A nanobody against a bacterial PIN domain, substitution by substitution

The starting design is a nanobody (VHH) of 113 residues: QVQLQESGGGLVQAGGSLRLSCAASGNTLSRYYMGWYRQAPGKEREFVAAINGGGSTVYADSVKGRFTISRDNAKNTVYLQMNSLKPEDTAVYYCASAVRTYWGQGTQVTVSS

Its target is a bacterial PIN domain-containing protein: MTDYVLDASAVLAVIQEEPGAERIEAHLDTGCISAVNLAEVVGKLQDRGLGDNEIDELIALLDLDTRILDKDGAVFMGKLRQSTKVAGLSLGDRACLALAHSLGATAITMDRAWKDLEIGVAIEVAR

Predicted starting complex, target first:
């Protein structure tokens, strides 16, 4: 049973040990992440100076249940633009929300901009 | 918030060995990565070695076969065993935690020819 979908900010907060991230860490075993958001995490790790082997080992340690983006998910993700553009959500943010919608799961993020979205997806802002 | 303190640096002759320690306080060792980095005068800080919570290790090519990183969770300490030291290994060595988020103050290693 998958209760949570994590966006990139949530995963990064855990691995960087930001204050309060322990709440999110409890959801790593039962949660999942969109492949789009995993790519975003990898890019941020490169920005921090990690090499390919370090990244590979960290991703293996995290062992996140990673879900692909299919056609139905992509269409739903695209339709989220109108309801999320005022809050400034990125394409990657919408990928997270689309996955959460498809699974009936709660999307978890560190970004307070998601707080007041009314899009039919349960959202937890961990910040 | 974790605080890191390096120790074990010093002066050593080429071909010698040295063991660095990094003691963590205020939190346990990061389960994701603990690492060693070094900075020689006038150069950028460079990666040396890292170890994750599962015990997997990664090394810079320049130190493979000579350096060994290890961790002791019970002592809340990460080690860098440096063998076959060369003058090129002379640098300030830094311990880092949580994927390069928290850093120690550094310990000087000087390898004389």
């Amino acid at each position: 049973m998958t209760d949570y979908v994590l966006d990139a900010s949530a995963v990064l907060a855990v691995i960087q040990e930001e204050p309060g991230a322990e709440r999110i860490e409890a959801h790593l075993d039962t949660g999942c992440i969109s492949a789009v958001n995993l790519a975003e995490v990898v890019g941020k790790l490169q920005d921090r100076g990690l090499g390919d082997n370090e990244i590979d080992e960290l991703i293996a340690l995290l062992d996140l249940d990673t879900r692909i983006l299919d056609k139905d998910g992509a269409v739903f993700m695209g339709k989220l633009r109108q309801s999320t553009k005022v809050a400034g959500l990125s394409l990657g943010d919408r990928a997270c929300l689309a996955l959460a919608h498809s699974l009936g799961a709660t999307a978890i993020t560190m970004d307070r901009a998601w707080k007041d979205l009314e899009i039919g997806v349960a959202i937890e802002v961990a910040r | 918030q974790v605080q890191l303190q390096e120790s074990g640096g010093g002066l050593v002759q080429a071909g010698g060995s040295l063991r660095l320690s990094c003691a963590a306080s205020g939190n346990t060792l990061s389960r994701y990565y603990m690492g060693w980095y070094r900075q020689a005068p006038g150069k950028e800080r460079e990666f040396v070695a890292a170890i994750n919570g599962g015990g997997s290790t990664v090394y810079a090519d320049s130190v493979k076969g000579r350096f060994t990183i290890s961790r002791d969770n019970a002592k809340n300490t990460v080690y860098l065993q440096m063998n076959s030291l060369k003058p090129e290994d002379t640098a300030v060595y830094y311990c880092a935690s949580a994927v390069r988020t928290y850093w120690g103050q550094g310990t000087q290693v000087t390898v004389s020819s």

Residues are numbered sequentially along each chain, not by an antibody scheme. All structures and outcomes here are computed predictions, not measurements, and real binding may differ.

The nanobody sits on a largely helical surface. In its first binding loop, CDR1, Tyr32 lies against the target's Val14, Ile15, Leu58, Leu61 and Leu62, while Arg31 pairs with target Glu25. CDR2 meets the target helix bearing Glu54, Glu57 and Leu61. CDR3 reaches target residues Ile15 to Glu17 and Arg48 to Leu50. This design is the first lead.

Q: In CDR3, Arg100 forms a salt bridge with target Glu54, hydrogen-bonds to the backbone of Arg48 and Gly49, and touches Gly49 and Leu50. Would p.Arg100Leu tighten or loosen the grip?

A: Tighten it, the prediction says, and this variant becomes the current lead. Leu100 gives up the polar contacts and rests on target Leu50, which binder Tyr33 now also touches. A nonpolar cluster here may be worth more than an exposed salt bridge.

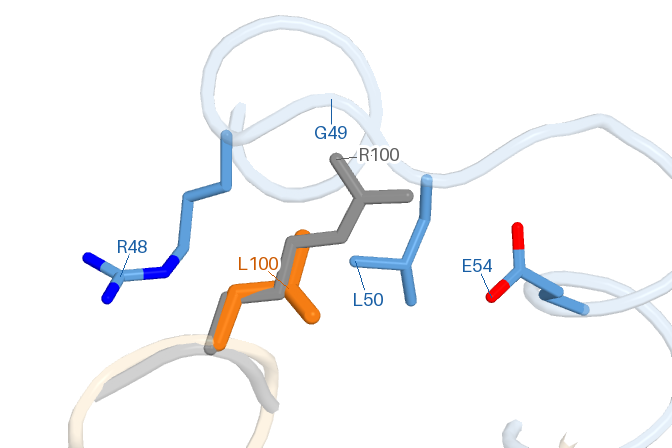
The p.Arg100Leu site, with the old side chain gray, the new one orange, and target Arg48, Gly49, Leu50 and Glu54 blue. In every panel, a dashed line is a polar contact in that particular model; the discussion ignores those that don't recur across predictions.

Q: In CDR1, Ser30 grazes target Glu17 and Arg31 pairs with Glu25. What is expected of p.Ser30Asn with p.Arg31Phe?

A: Binding is likely much impaired, and the lead stands. Asn30 only brushes target Glu25, and Phe31 finds no lasting partner. Binder Tyr32 and Ser56 also lose hydrogen bonds. The missing salt bridge is a plausible cause, though the substitutions are not tested separately.

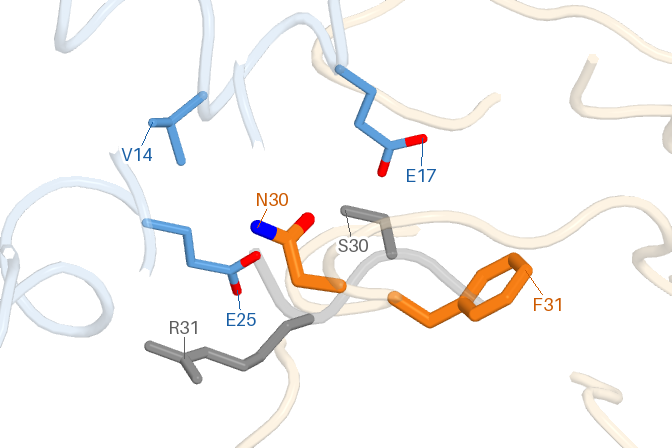
The p.Ser30Asn and p.Arg31Phe sites near target Val14, Glu17 and Glu25, with the old binder overlaid on the new pose.

Q: Thr101 in CDR3 hydrogen-bonds to target Arg48. Does binding survive p.Thr101Tyr intact?

A: No, it is predicted to weaken, so threonine stays. Tyr101 leans on target Gln16 instead, and binder Ala98 leaves target Glu17. New contacts from binder Arg31 and Val99 apparently do not repay the lost hydrogen bond.

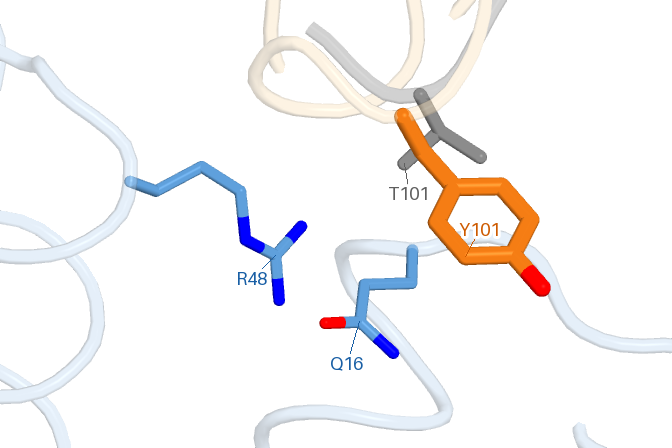
The p.Thr101Tyr site with target Gln16 and Arg48.

Q: Binder Tyr32 touches target Val14, Ile15, Leu58 and Leu62 and hydrogen-bonds to Glu25, while Gly54 in CDR2 skims target Leu61. Would p.Tyr32Glu with p.Gly54Ser tighten or loosen the hold?

A: Loosen it greatly, by prediction, and both are dropped. The variant cannot be placed reliably on the target. A carboxylate among nonpolar residues and beside Glu25 is probably unfavorable, although the serine may contribute.

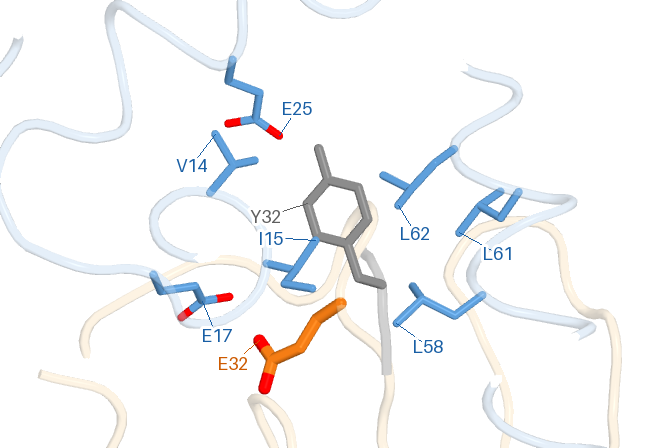
The p.Tyr32Glu substitution overlaid on the earlier pose, among target Val14, Ile15, Glu25, Leu58 and Leu62.

Q: Val58 in CDR2 rests against target Asn53, Glu54 and Glu57. How should p.Val58Leu compare with the current lead?

A: Binding is likely impaired, so valine remains. The leucine keeps target Asn53 and Glu54 but loses Glu57, and binder Tyr33 comes off target Leu50. The shorter valine may fit this helix more closely.

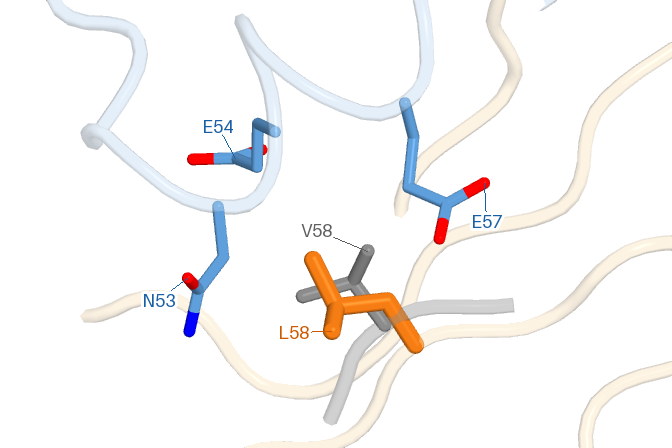
The p.Val58Leu site with target Asn53, Glu54 and Glu57.

Q: Asn52 in CDR2 touches only target Leu61. Does binding come through p.Asn52Ile intact?

A: Yes, and it is predicted to improve, making this the current lead. Ile52 spans target Glu54, Glu57, Leu58 and Leu61, although binder Tyr32 loses its contact with Leu58. A branched hydrocarbon probably suits the leucines and the glutamates' carbon stems better than a polar amide does.

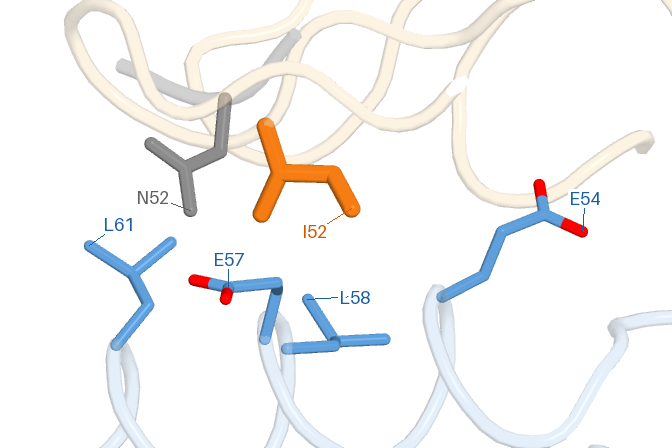
The p.Asn52Ile site with target Glu54, Glu57, Leu58 and Leu61.

Q: Binder Ser30 now hydrogen-bonds to target Glu17, and Tyr32 bonds to Glu25 while lying against Val14, Ile15 and Leu62. Would p.Ser30Arg with p.Tyr32Phe strengthen or weaken the grip?

A: Weaken it sharply in the model, and neither is kept. Phe32 retains nonpolar contacts but lacks the hydroxyl that bonded to target Glu25. Arg30 gains a salbridge-like pairing with that glutamate, while binder Arg31 loses its own. Disturbing this polar network may be the cost, and either substitution could be responsible.

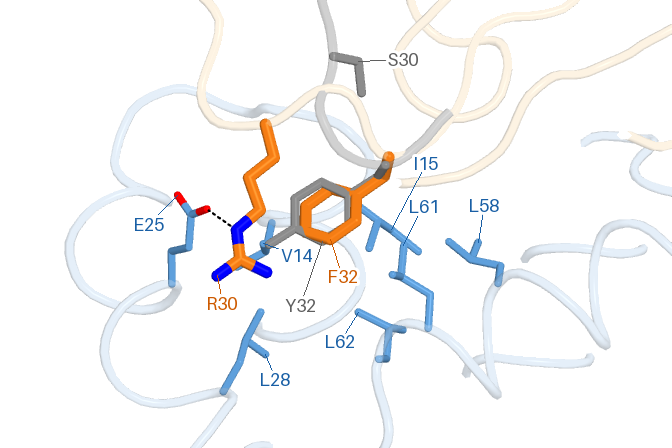
The p.Ser30Arg and p.Tyr32Phe sites with target Val14, Ile15, Glu25, Leu61 and Leu62.

Q: Gly53 in CDR2 just grazes target Leu61. What is the expected outcome of p.Gly53Met?

A: Binding is likely far poorer, and the variant is set aside. Met53 settles on Leu61 and some contacts appear elsewhere, while binder Tyr102 loses its hydrogen bond to target Glu17. These changes do not explain so large a drop.

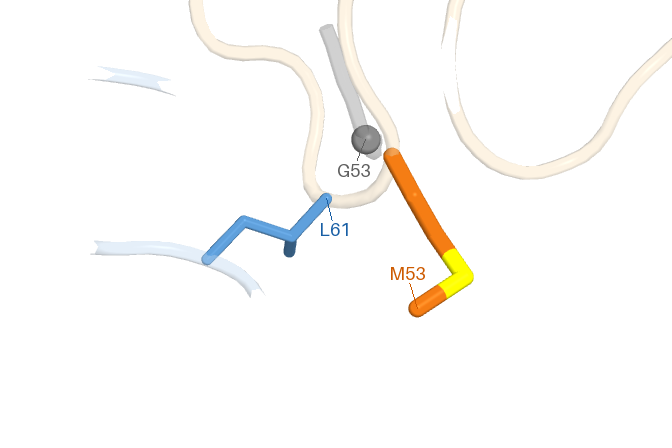
The p.Gly53Met site with target Leu61.

Q: Binder Gly53 still skims target Leu61, and nearby Gly55 has no stable target contact. Does binding survive p.Gly53Arg with p.Gly55Val?

A: Yes, and computed binding improves, so both join the lead. Arg53 and Val55 each lie against target Leu61, while binder Val99 gains target Leu45 and Leu100 gains Gly49. Fuller cover of Leu61 may help, but the methionine variant suggests that merely touching it is insufficient. Neither substitution can be credited alone.

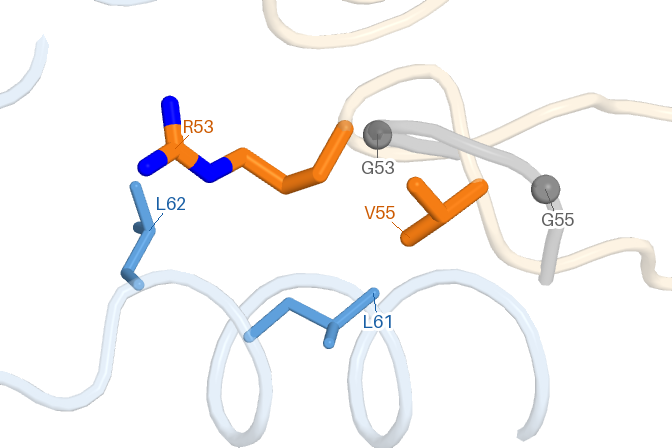
The p.Gly53Arg and p.Gly55Val sites with target Leu61 and Leu62.

Q: Tyr33 in CDR1 touches target Leu50 and hydrogen-bonds to Glu54, while Tyr102 in CDR3 bonds to the backbone of target Glu17. Would p.Tyr33Gln with p.Tyr102Gly tighten or loosen the grip?

A: Loosen it severely, according to the prediction, and the lead is unchanged. No dependable bound arrangement emerges. Removing both tyrosines probably takes support from two parts of the interface at once.

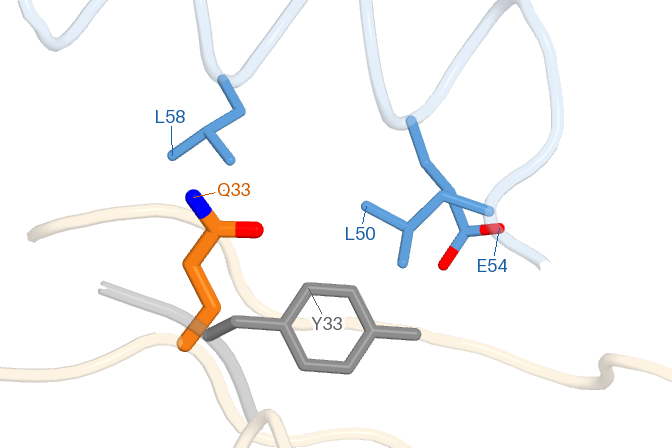
The p.Tyr33Gln substitution overlaid on the earlier pose, beside target Leu50, Glu54 and Leu58.

Q: Binder Tyr32 nestles among target Val14, Ile15, Glu25 and Leu62. How is p.Tyr32Gly expected to fare?

A: Binding is likely greatly impaired, so tyrosine stays. Gly32 offers only a backbone hydrogen bond to target Glu17, and binder Ser30, Tyr33 and Ile52 also shed contacts. The ring seems both to cover this patch and to steady its neighbors.

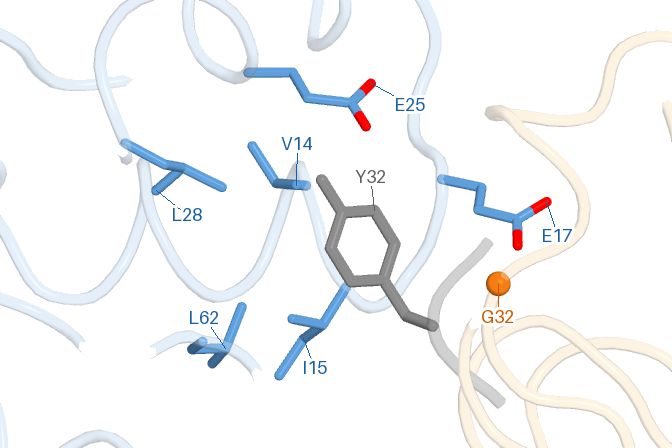
The p.Tyr32Gly site with target Val14, Ile15, Glu17, Glu25 and Leu62.

Q: Met34 in CDR1 makes no lasting target contact, while Leu100 rests on target Gly49 and Leu50. Does binding withstand p.Met34Asp with p.Leu100Pro?

A: No, modelled binding weakens, and both are discarded. Pro100 makes a backbone hydrogen bond to target Arg48 but loses the leucine's contacts, and Asp34 stays off the target. Position 34 usually faces a nanobody's core, so a buried charge could hurt alongside the lost packing.

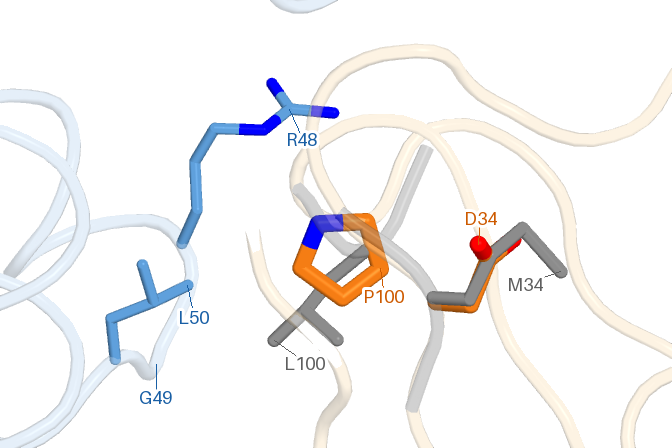
The p.Leu100Pro and p.Met34Asp sites with target Arg48, Gly49 and Leu50.

Q: Binder Arg31 pairs with target Glu25 and bonds through its backbone to Glu17, while Tyr33 engages target Leu50 and Glu54. Would p.Arg31Ser with p.Tyr33Ser firm up or relax the hold?

A: Relax it drastically, the model suggests, and neither is retained. The variant's position on the target is uncertain. Serine is probably too short to replace either side chain, and it has no charge to offer Glu25.

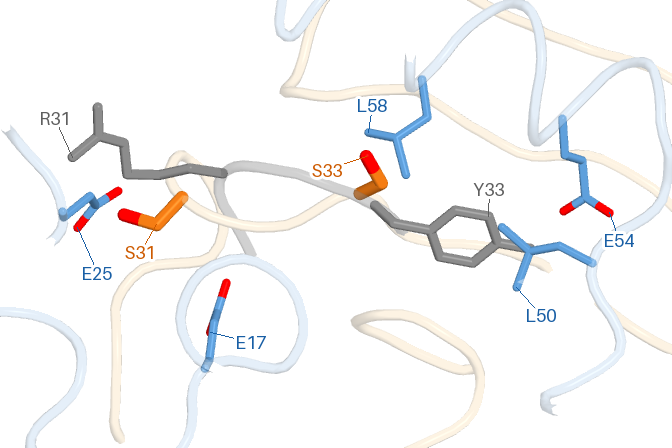
The p.Arg31Ser and p.Tyr33Ser substitutions overlaid on the earlier pose, near target Glu17, Glu25, Leu50 and Glu54.

Q: Val99 in CDR3 touches target Ile15, Gln16, Leu45 and Leu50, and its backbone bonds to Arg48. What is expected of p.Val99Leu?

A: Binding is likely impaired, so valine is kept. Leu99 preserves most contacts but trades target Leu50 for packing against Arg48. Binder Val55, Ala98 and Tyr102 lose contacts, which suggests that the longer side chain nudges the loops out of place.

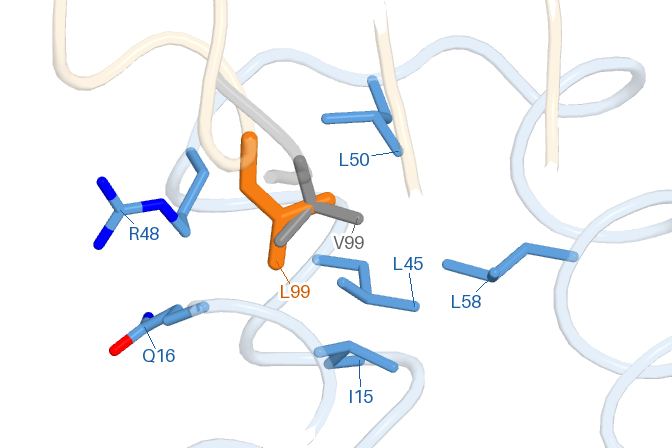
The p.Val99Leu site with target Ile15, Gln16, Leu45, Arg48 and Leu50.

Q: Binder Tyr32 covers target Val14, Ile15 and Leu62 and hydrogen-bonds to Glu25. Does binding survive p.Tyr32Arg intact?

A: No, it is predicted to weaken greatly, and the lead stands. The model finds no convincing placement. Arginine could in principle pair with Glu25, but it is probably a poor replacement for a ring on this nonpolar patch.

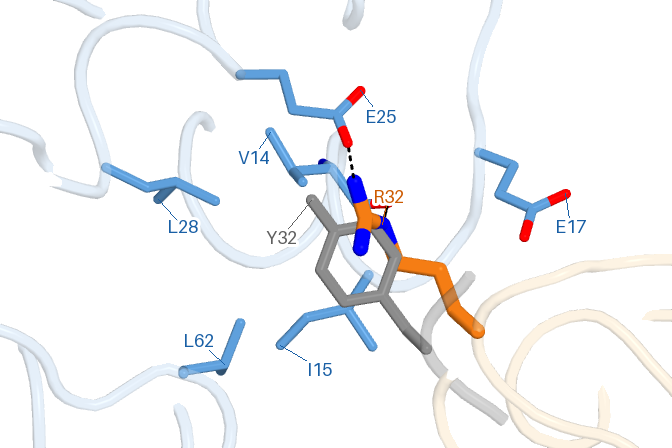
The p.Tyr32Arg site with target Val14, Ile15, Glu25 and Leu62.

Q: Binder Ile52 lies along target Glu54, Glu57, Leu58 and Leu61. Would p.Ile52Trp tighten or loosen the grip?

A: Loosen it greatly, by prediction, so isoleucine stays. Trp52 reaches only target Leu61 and Leu62, and binder Tyr33 and Val55 lose their packing. The bulky indole probably cannot fit where isoleucine sits and shifts the nanobody.

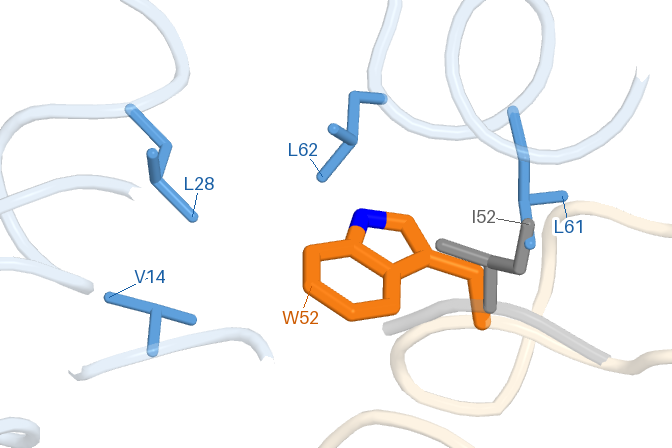
The p.Ile52Trp site near target Val14, Leu28, Leu61 and Leu62, with the old binder overlaid on the new pose.

The best design carries p.Asn52Ile, p.Gly53Arg, p.Gly55Val and p.Arg100Leu, and is predicted to bind far better than the start: QVQLQESGGGLVQAGGSLRLSCAASGNTLSRYYMGWYRQAPGKEREFVAAIIRGVSTVYADSVKGRFTISRDNAKNTVYLQMNSLKPEDTAVYYCASAVLTYWGQGTQVTVSS

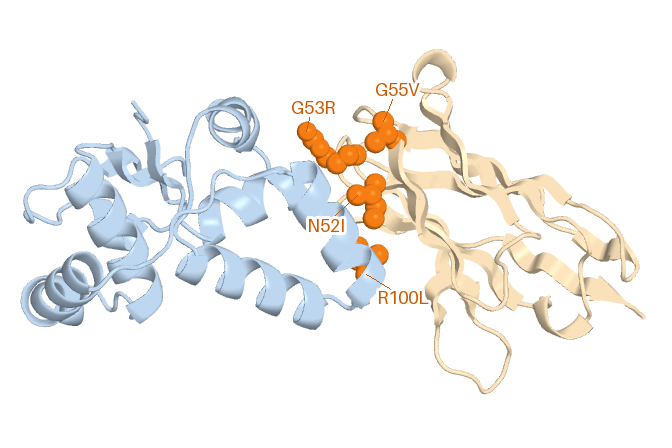
The whole final complex, with the target pale blue, the binder pale orange and the side chains that differ from the start as orange spheres.

Against this target, the predictions favor compact nonpolar side chains added around a preserved polar network. Binder position 32 is best served by tyrosine, with its ring on target Val14, Ile15 and Leu62 and its hydroxyl on Glu25. Binder Thr101 is worth keeping for its bond to target Arg48. The binder's Arg31, Tyr33 and Tyr102 also appear useful, though they are changed only in paired substitutions.

The predicted gains come from binder Ile52 along the target helix, Leu100 on target Leu50, and Arg53 with Val55 around target Leu61. The predictions disfavor tryptophan at binder position 52, methionine at 53, leucine in place of valine at 58 or 99, tyrosine at 101, and a charged or missing side chain at 32.